Editing a nanobody against an acyl-CoA thioester hydrolase

The target is an acyl-CoA thioester hydrolase from Actinomycetota, possibly a single domain of it.

Target sequence: MSVFVHRLRVRYSECDQQGVVFNGHYLFYYDNALTELWRDRISPYQEMVGRGFDVVVAEATLRYRSAARFDEVLDISMPVAHLGNTSLIIRPEYRVGERLVADGEMRHVFVDSSTLVPKPMPDDIRSALSGAA

Starting nanobody, numbered sequentially: QVQLQESGGGSVQPGGSLTLSCAASGYGTKALWDGWFRQAPGKENEGVAAIFVITGLITYADSVKGRFTISRDNAKDTVYLRMNSLKPEDTAIYYCASLWVNLETGEDYMYWGQGTQVTVSS

Predicted complex (target, then binder):
């Protein structure tokens, strides 16, 4: 299974007065990319919640390498870097063509959807994410 | 390996206060989440309070909200549970739990303390 890539076009509302994407939006872009990764490779997110599981971001790191600007097309690759017992690490790369705009490391913990207590990810989800590595 | 050392349990009268602590140590590891659980005689284990270490997201059981406060000293890897306005129904063995990741392998493990008794009676 190839690495999942989410594609988006930068909109006016995401930019500062200089036409450059405001850094906080890279986390919103990531959240959308994760939601679409889930839909494409696993299930709609709400289906997982209905099974009693949720996913909480325990740590997020971003490094900003260059600017993305209004109307540029951003490709966000979502390689799975690690699958622990409860943890999922994705190291996203944000690119405009070959230009690296940003990269990150996102650590997620699977939890019980009602208590938010960490618990092992379901086997079918683990298998789907293993295919995305 | 991570080792957890609990302390602060004991007996108090209703309305009293206690502070539990759980000190963690482990070379080459990083804490992600700490939780306090309790088990009263004849009852199931229940979550009391929890904290995600880096983001600071905190959860409380409804039965303790407003009375108990979880906090963490990240420099000491020690989590605290300040318990105020204690009631007889808070009587239980209290356990700390902590989720840790090994920095070399990326593997995560849940560790549990041995438990400490809290008794609230007149």
């Amino acid at each position: 299974m190839s690495v999942f890539v989410h594609r988006l076009r930068v909109r006016y509302s995401e930019c500062d007065q200089q036409g450059v994407v405001f850094n906080g939006h890279y986390l919103f872009y990531y959240d959308n990319a994760l939601t679409e990764l889930w839909r494409d490779r696993i299930s709609p997110y709400q289906e997982m919640v209905g099974r009693g599981f949720d996913v909480v971001v325990a740590e997020a790191t971003l490094r900003y390498r260059s600017a993305a600007r209004f109307d540029e097309v951003l490709d966000i690759s979502m390689p799975v870097a690690h699958l622990g017992n409860t943890s999922l690490i994705i190291r996203p790369e944000y690119r405009v063509g070959e230009r690296l705009v940003a990269d990150g490391e996102m650590r997620h913990v699977f939890v019980d959807s009602s208590t938010l207590v960490p618990k092992p990810m379901p086997d079918d989800i683990r298998s789907a994410l293993s295919g995305a590595a | 390996q991570v080792q957890l050392q609990e302390s602060g349990g004991g007996s108090v009268q209703p309305g009293g206060s206690l502070t539990l602590s759980c000190a963690a140590s482990g070379y080459g590891t990083k804490a992600l989440w700490d939780g306090w659980f309790r088990q009263a005689p004849g009852k199931e284990n229940e979550g009391v309070a929890a904290i995600f270490v880096i983001t600071g997201l905190i959860t409380y059981a409804d039965s303790v909200k407003g009375r108990f406060t979880i906090s963490r000293d990240n420099a000491k890897d020690t989590v605290y549970l300040r318990m105020n306005s204690l009631k007889p129904e808070d009587t239980a063995i209290y356990y700390c739990a902590s989720l840790w990741v090994n920095l070399e392998t990326g593997e995560d493990y849940m560790y549990w303390g041995q438990g400490t008794q809290v008794t609230v009676s007149s």

All structures and binding effects described here are computed from models rather than measured.

The first trial combines L32V, W33I and T55I in the nanobody. L32 rests against target R107, W33 against target V117 and P118, and T55 against target A58. The combination is strongly disfavored by the calculation and yields no reliable binding geometry. Losing the broad tryptophan ring may be costly, but the edits are not separated.

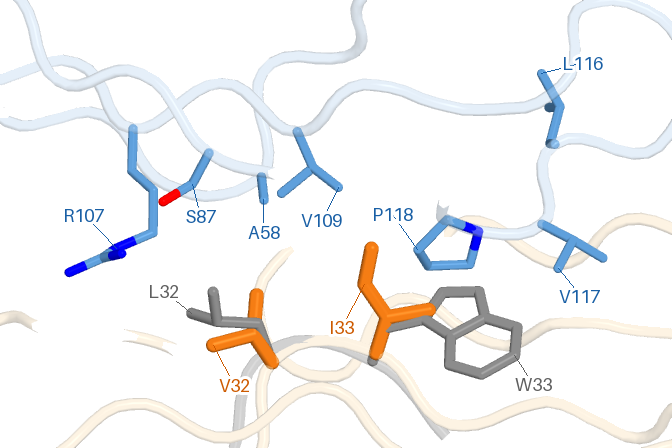
W33I and L32V near target R107, V117 and P118, with old side chains gray, new ones orange and target residues blue. Each close-up shows one of several predicted models, with close polar atoms joined by dashes; some don't hold up in repeat predictions, and the text doesn't count them.

Trial 2 makes I54K in CDR2, where isoleucine lies against target E59. The edit is predicted to be neutral and is not kept. Lysine also touches E59 but forms no salt bridge, so its hydrocarbon stem may simply stand in for isoleucine.

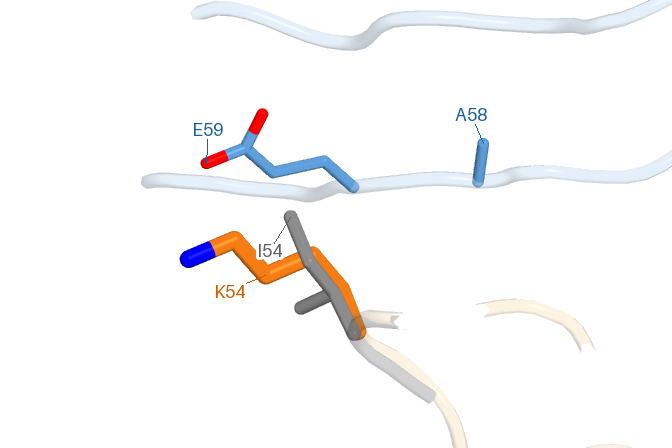
I54K beside target A58 and E59.

Trial 3 joins F52W, L99I and T105G. F52 contacts target V56 and V109, L99 contacts target V109 and P118, and T105 grazes target H82. Predicted affinity decreases sharply, and the model cannot place the nanobody with confidence. Two hydrophobic contacts are reshaped while glycine may loosen CDR3, leaving the cause unclear.

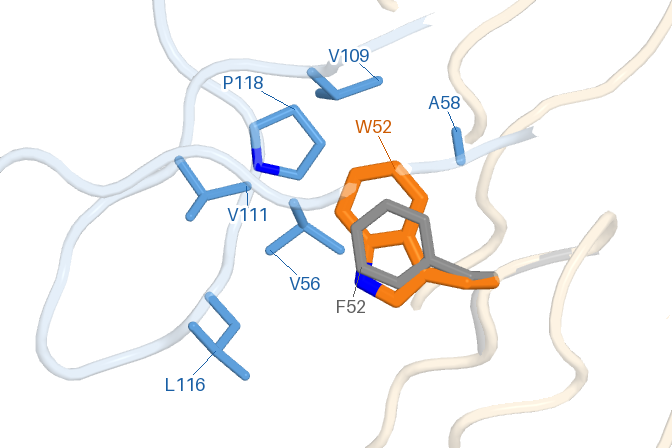
F52W near target V56, V109 and V111, with the variant overlaid on the earlier design's pose.

Trial 4 tests L99H alone, replacing the CDR3 leucine that meets target V109 and P118. The variant comes out far behind in the prediction, with no dependable docking. Histidine's polar ring nitrogens probably find no partners on this nonpolar patch.

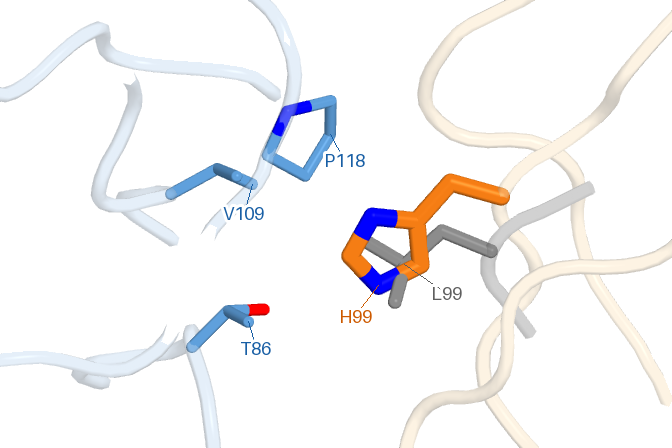
L99H with target T86, V109 and P118.

In trial 5, L57F replaces a leucine that only brushes target V56 and L116. Predicted affinity is essentially unchanged, so leucine stays. Phenylalanine settles against L116, but this apparently peripheral contact adds little.

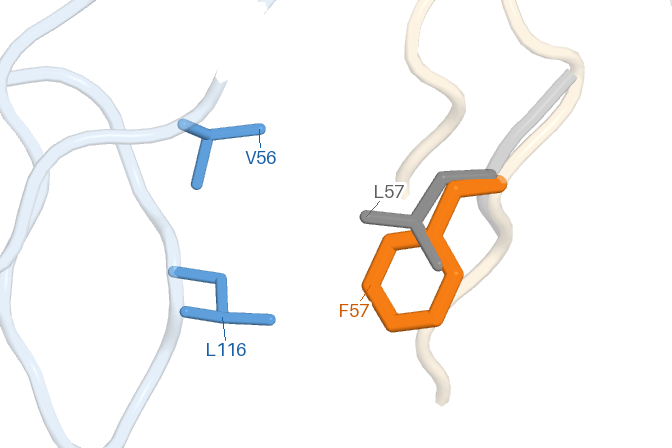
L57F near target V56 and L116.

Trial 6 makes L32I at the CDR1 contact with target R107. The calculation shows no real preference, and the edit is set aside. Isoleucine keeps that contact, as might be expected of a nonpolar side chain of the same size.

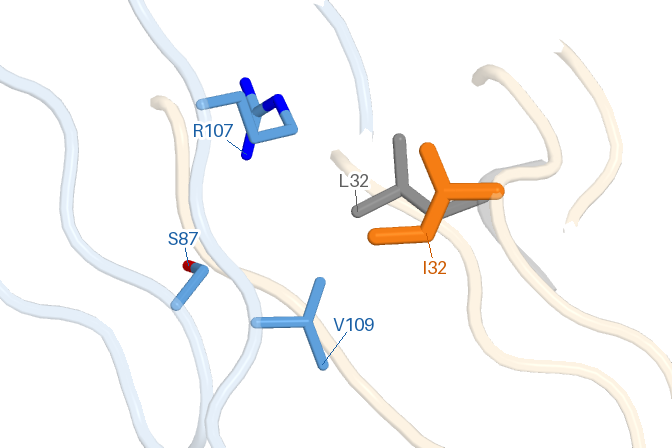
L32I with target S87, R107 and V109.

Trial 7 introduces W33E, exchanging the ring that covers target V117 and P118. The edit is predicted to be severely deleterious, and no credible complex emerges. Glutamate likely sacrifices a wide hydrophobic contact while bringing a charge to a surface that cannot compensate for lost water.

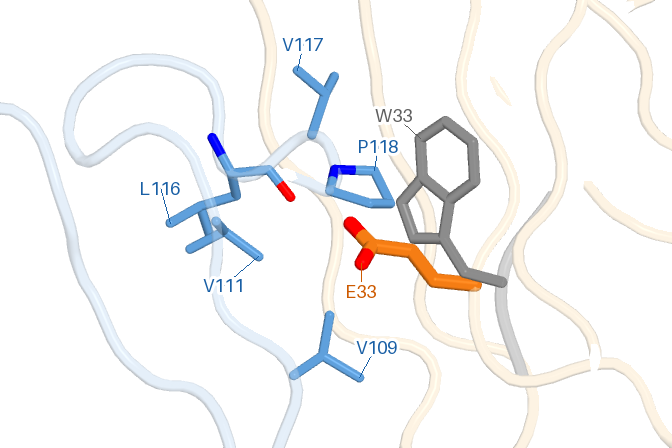
W33E near target L116, V117 and P118.

Trial 8 returns to the leucine against target V109 and P118 with L99F. This variant is predicted to bind better and becomes the running best. F99 retains both contacts and reaches target T86. Elsewhere, nanobody L32 gains contact with target A58, while nanobody D108 loses a hydrogen bond to T86. The larger ring probably fills the site more fully, and the contrast with histidine suggests that it needs to be nonpolar.

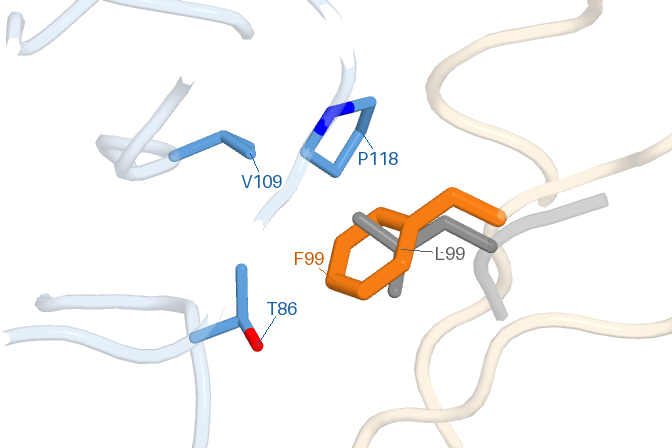
L99F with target T86, V109 and P118.

Trial 9 adds T105I to that design, at a threonine that skims target H82. Predicted affinity decreases, and the edit is dropped. Isoleucine makes the same marginal contact, so the contacts do not explain the loss.

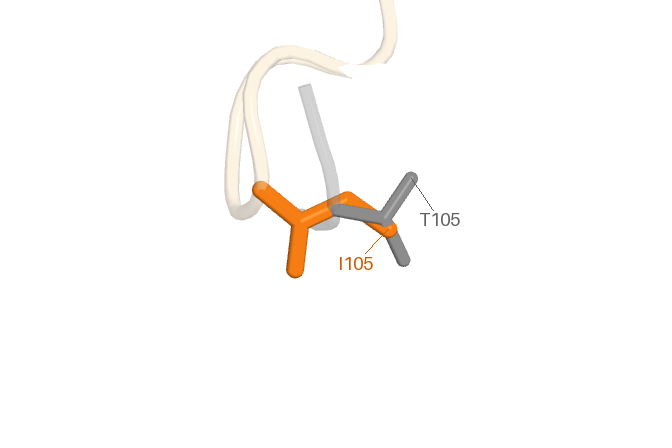
T105I, with no target residue close enough to be drawn.

Trial 10 combines L32F, T59M and D108E. L32 touches target A58 and R107, and T59 touches target L116. In CDR3, D108 hydrogen bonds to the backbone of target N85, T86 and S87, and to the S87 side chain. The variant is predicted to bind far worse, and its placement is uncertain. Glutamate keeps the charge but may be too long for this network, although either other edit could contribute.

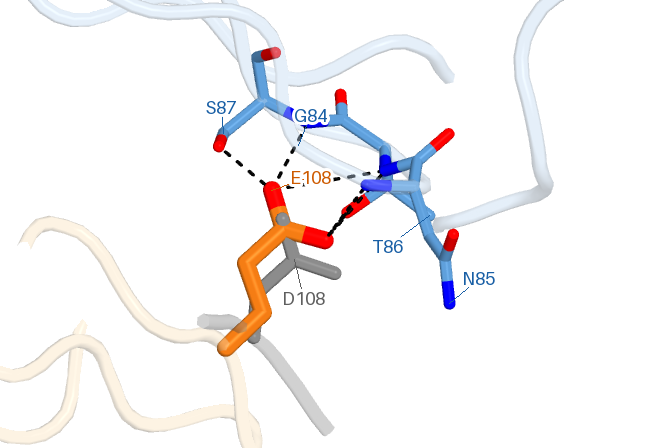
D108E beside target G84, N85, T86 and S87.

Trial 11 changes the same positions with L32R, T59N and D108H, again altering the contacts with target A58, R107, L116 and the N85 to S87 segment. The calculation heavily disfavors the set and finds no convincing arrangement. Arginine could repel R107, and histidine is unlikely to accept backbone hydrogen bonds as a carboxylate does, but neither effect is isolated.

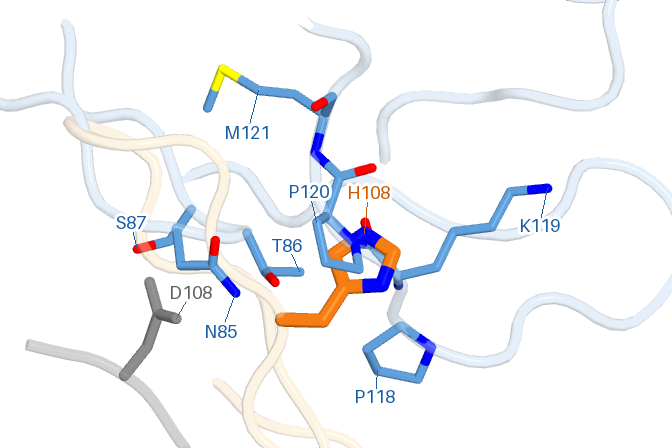
D108H near target N85, T86 and S87, with the variant overlaid on the earlier design's pose.

Trial 12 brings together L32I, I54L and T55F. L32 meets target A58 and R107, I54 meets target E59, and T55 lightly touches target V57 and A58. The variant comes out behind in the prediction and is discarded. I32 keeps A58 but loses R107, L54 stays against E59, and F55 lies against target V56 and A58. Since L32I was neutral earlier, the CDR2 edits or the combination may be responsible.

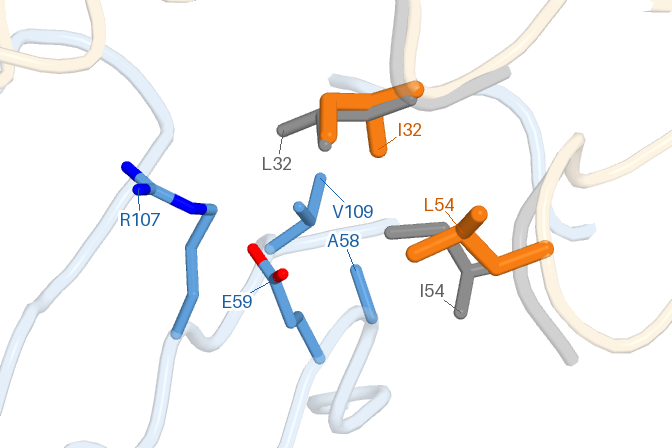
L32I and I54L with target A58, E59 and R107.

Trial 13 makes G106N in CDR3, where glycine forms a backbone hydrogen bond to target H82. The edit is predicted to be beneficial and joins L99F in the running best. Asparagine preserves that bond, lies against target H82 and I89, and hydrogen bonds to target R107. Nanobody D108 also gains packing against target S87. The small amide seems to fill unused space while finding a polar partner.

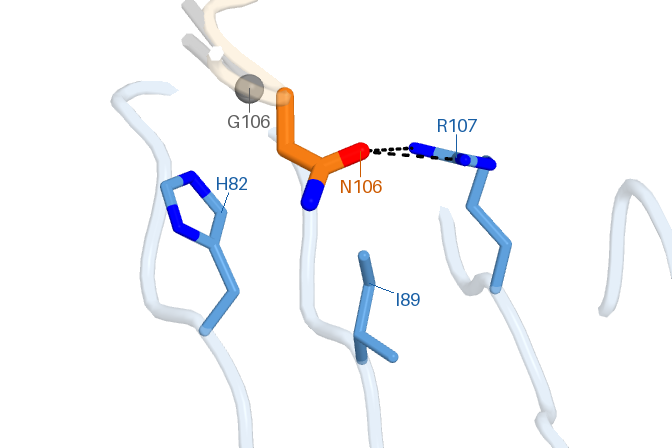
G106N with target H82, I89 and R107.

Trial 14 combines K30Y, F52L and L57Y. K30 forms a salt bridge with target E59, while in the running best F52 contacts target V56 and L57 contacts target L116. Predicted affinity decreases greatly, and the binding mode is left unresolved. Removing the charge pair and the ring at position 52 are both plausible causes, and the tyrosine at 57 cannot be excluded.

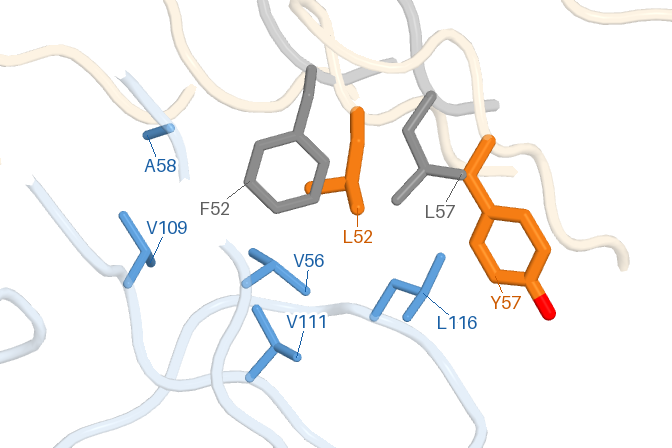
F52L and L57Y near target V56, V109 and L116.

Trial 15 tests F52W by itself, enlarging the ring against target V56. The result is about even in the prediction, so the running best stands. W52 spreads across target V56, A58, V109 and V111. However, nanobody L32 loses target A58, nanobody L57 loses target L116, and nanobody W33 loses a hydrogen bond to the L116 backbone. Gains and losses appear to cancel, which also suggests that F52W alone does not explain trial 3.

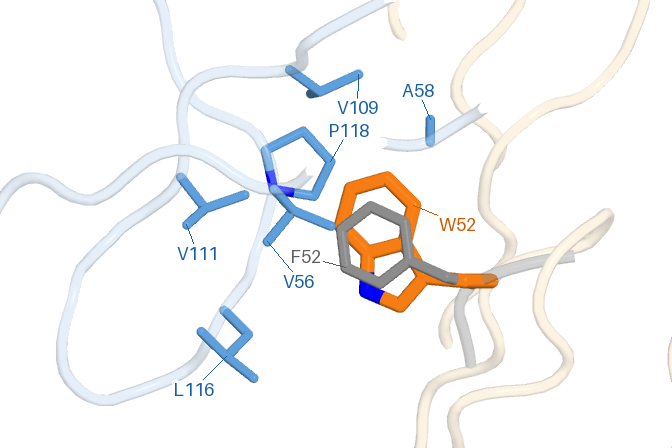
F52W with target V56, A58, V109 and V111.

Trial 16 applies L57R, T59N and D108H. L57 and T59 both lean on target L116, and D108 holds the target's N85 to S87 segment. The set is strongly disfavored by the calculation, with no trustworthy orientation. It shares T59N and D108H with trial 11, and disruption of the aspartate's hydrogen bonds is a likely, though unproven, common cause.

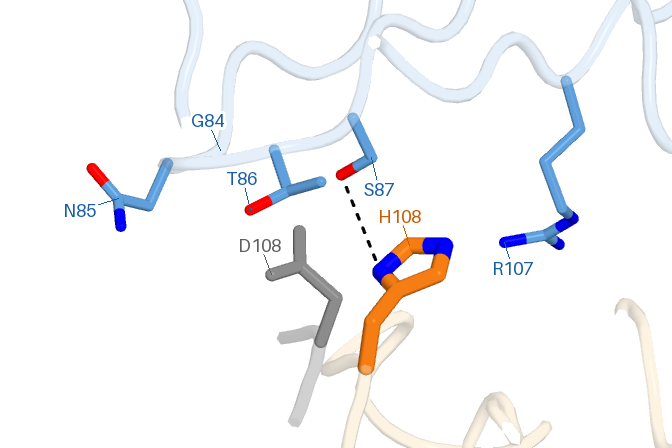
D108H near target N85, T86, S87 and R107.

Trial 17 combines F52W, L57M and L103E. F52 touches target V56, L57 touches target L116, and L103 has no consistent target contact. Predicted affinity increases, and all three edits are kept. W52 again spans target V56, A58, V109 and V111, while M57 only grazes L116 and E103 makes no lasting contact. Nanobody W33 loses its backbone bond to L116, nanobody T59 loses contact with it, and nanobody K30 approaches the like-charged target R107. Because F52W alone was neutral, its companions presumably matter, but the contacts do not show how.

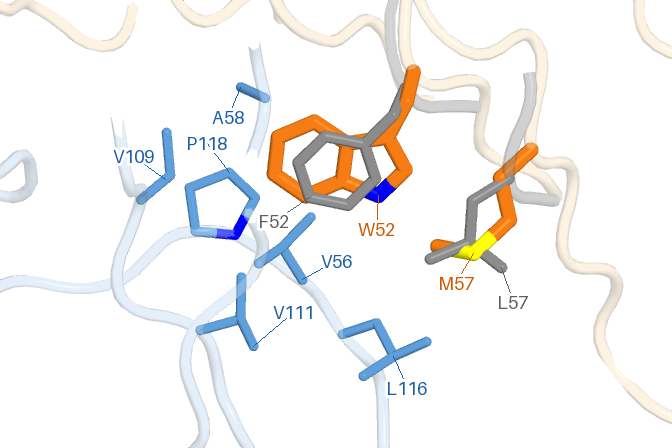
F52W and L57M near target V56, A58, V109, V111 and L116.

The best design overall carries F52W, L57M, L99F, L103E and G106N. It has a confidently modelled interface and is predicted to bind far better than the starting nanobody.

Final sequence: QVQLQESGGGSVQPGGSLTLSCAASGYGTKALWDGWFRQAPGKENEGVAAIWVITGMITYADSVKGRFTISRDNAKDTVYLRMNSLKPEDTAIYYCASFWVNEETNEDYMYWGQGTQVTVSS

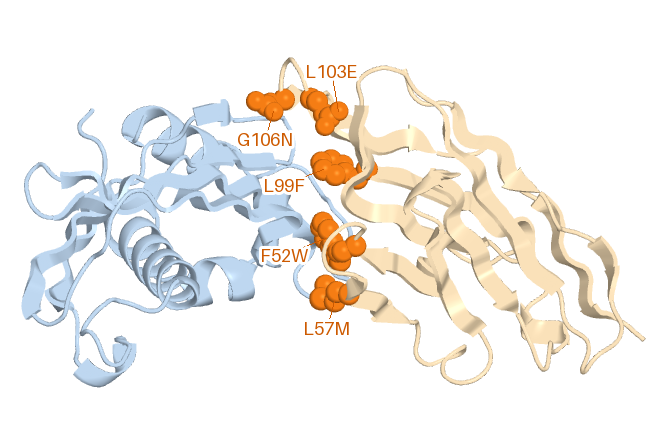
The whole final complex, with the target pale blue, the nanobody pale orange and side chains that differ from the start as orange spheres.

Against this target, the predictions favor large aromatic side chains over the hydrophobic surface: nanobody W33 on target V117 and P118, and F99 on target T86, V109 and P118. At nanobody position 52, facing target V56, phenylalanine and tryptophan fare similarly unless other edits accompany the change. Nanobody F37 and M110 add contacts with target V117 and P118 but remain untested.

Around that surface, the predictions favor well-fitted polar groups, notably nanobody N106 beside target H82, I89 and R107. Nanobody D108 at the target's N85 to S87 backbone and K30 opposite target E59 seem worth preserving, although they were changed only alongside other residues. Nanobody positions 32, 54 and 57 each tolerate a substitution without gain. The calculations argue against a charge at nanobody position 33, a polar ring at 99, and isoleucine at 105, where added hydrophobicity finds no new partner.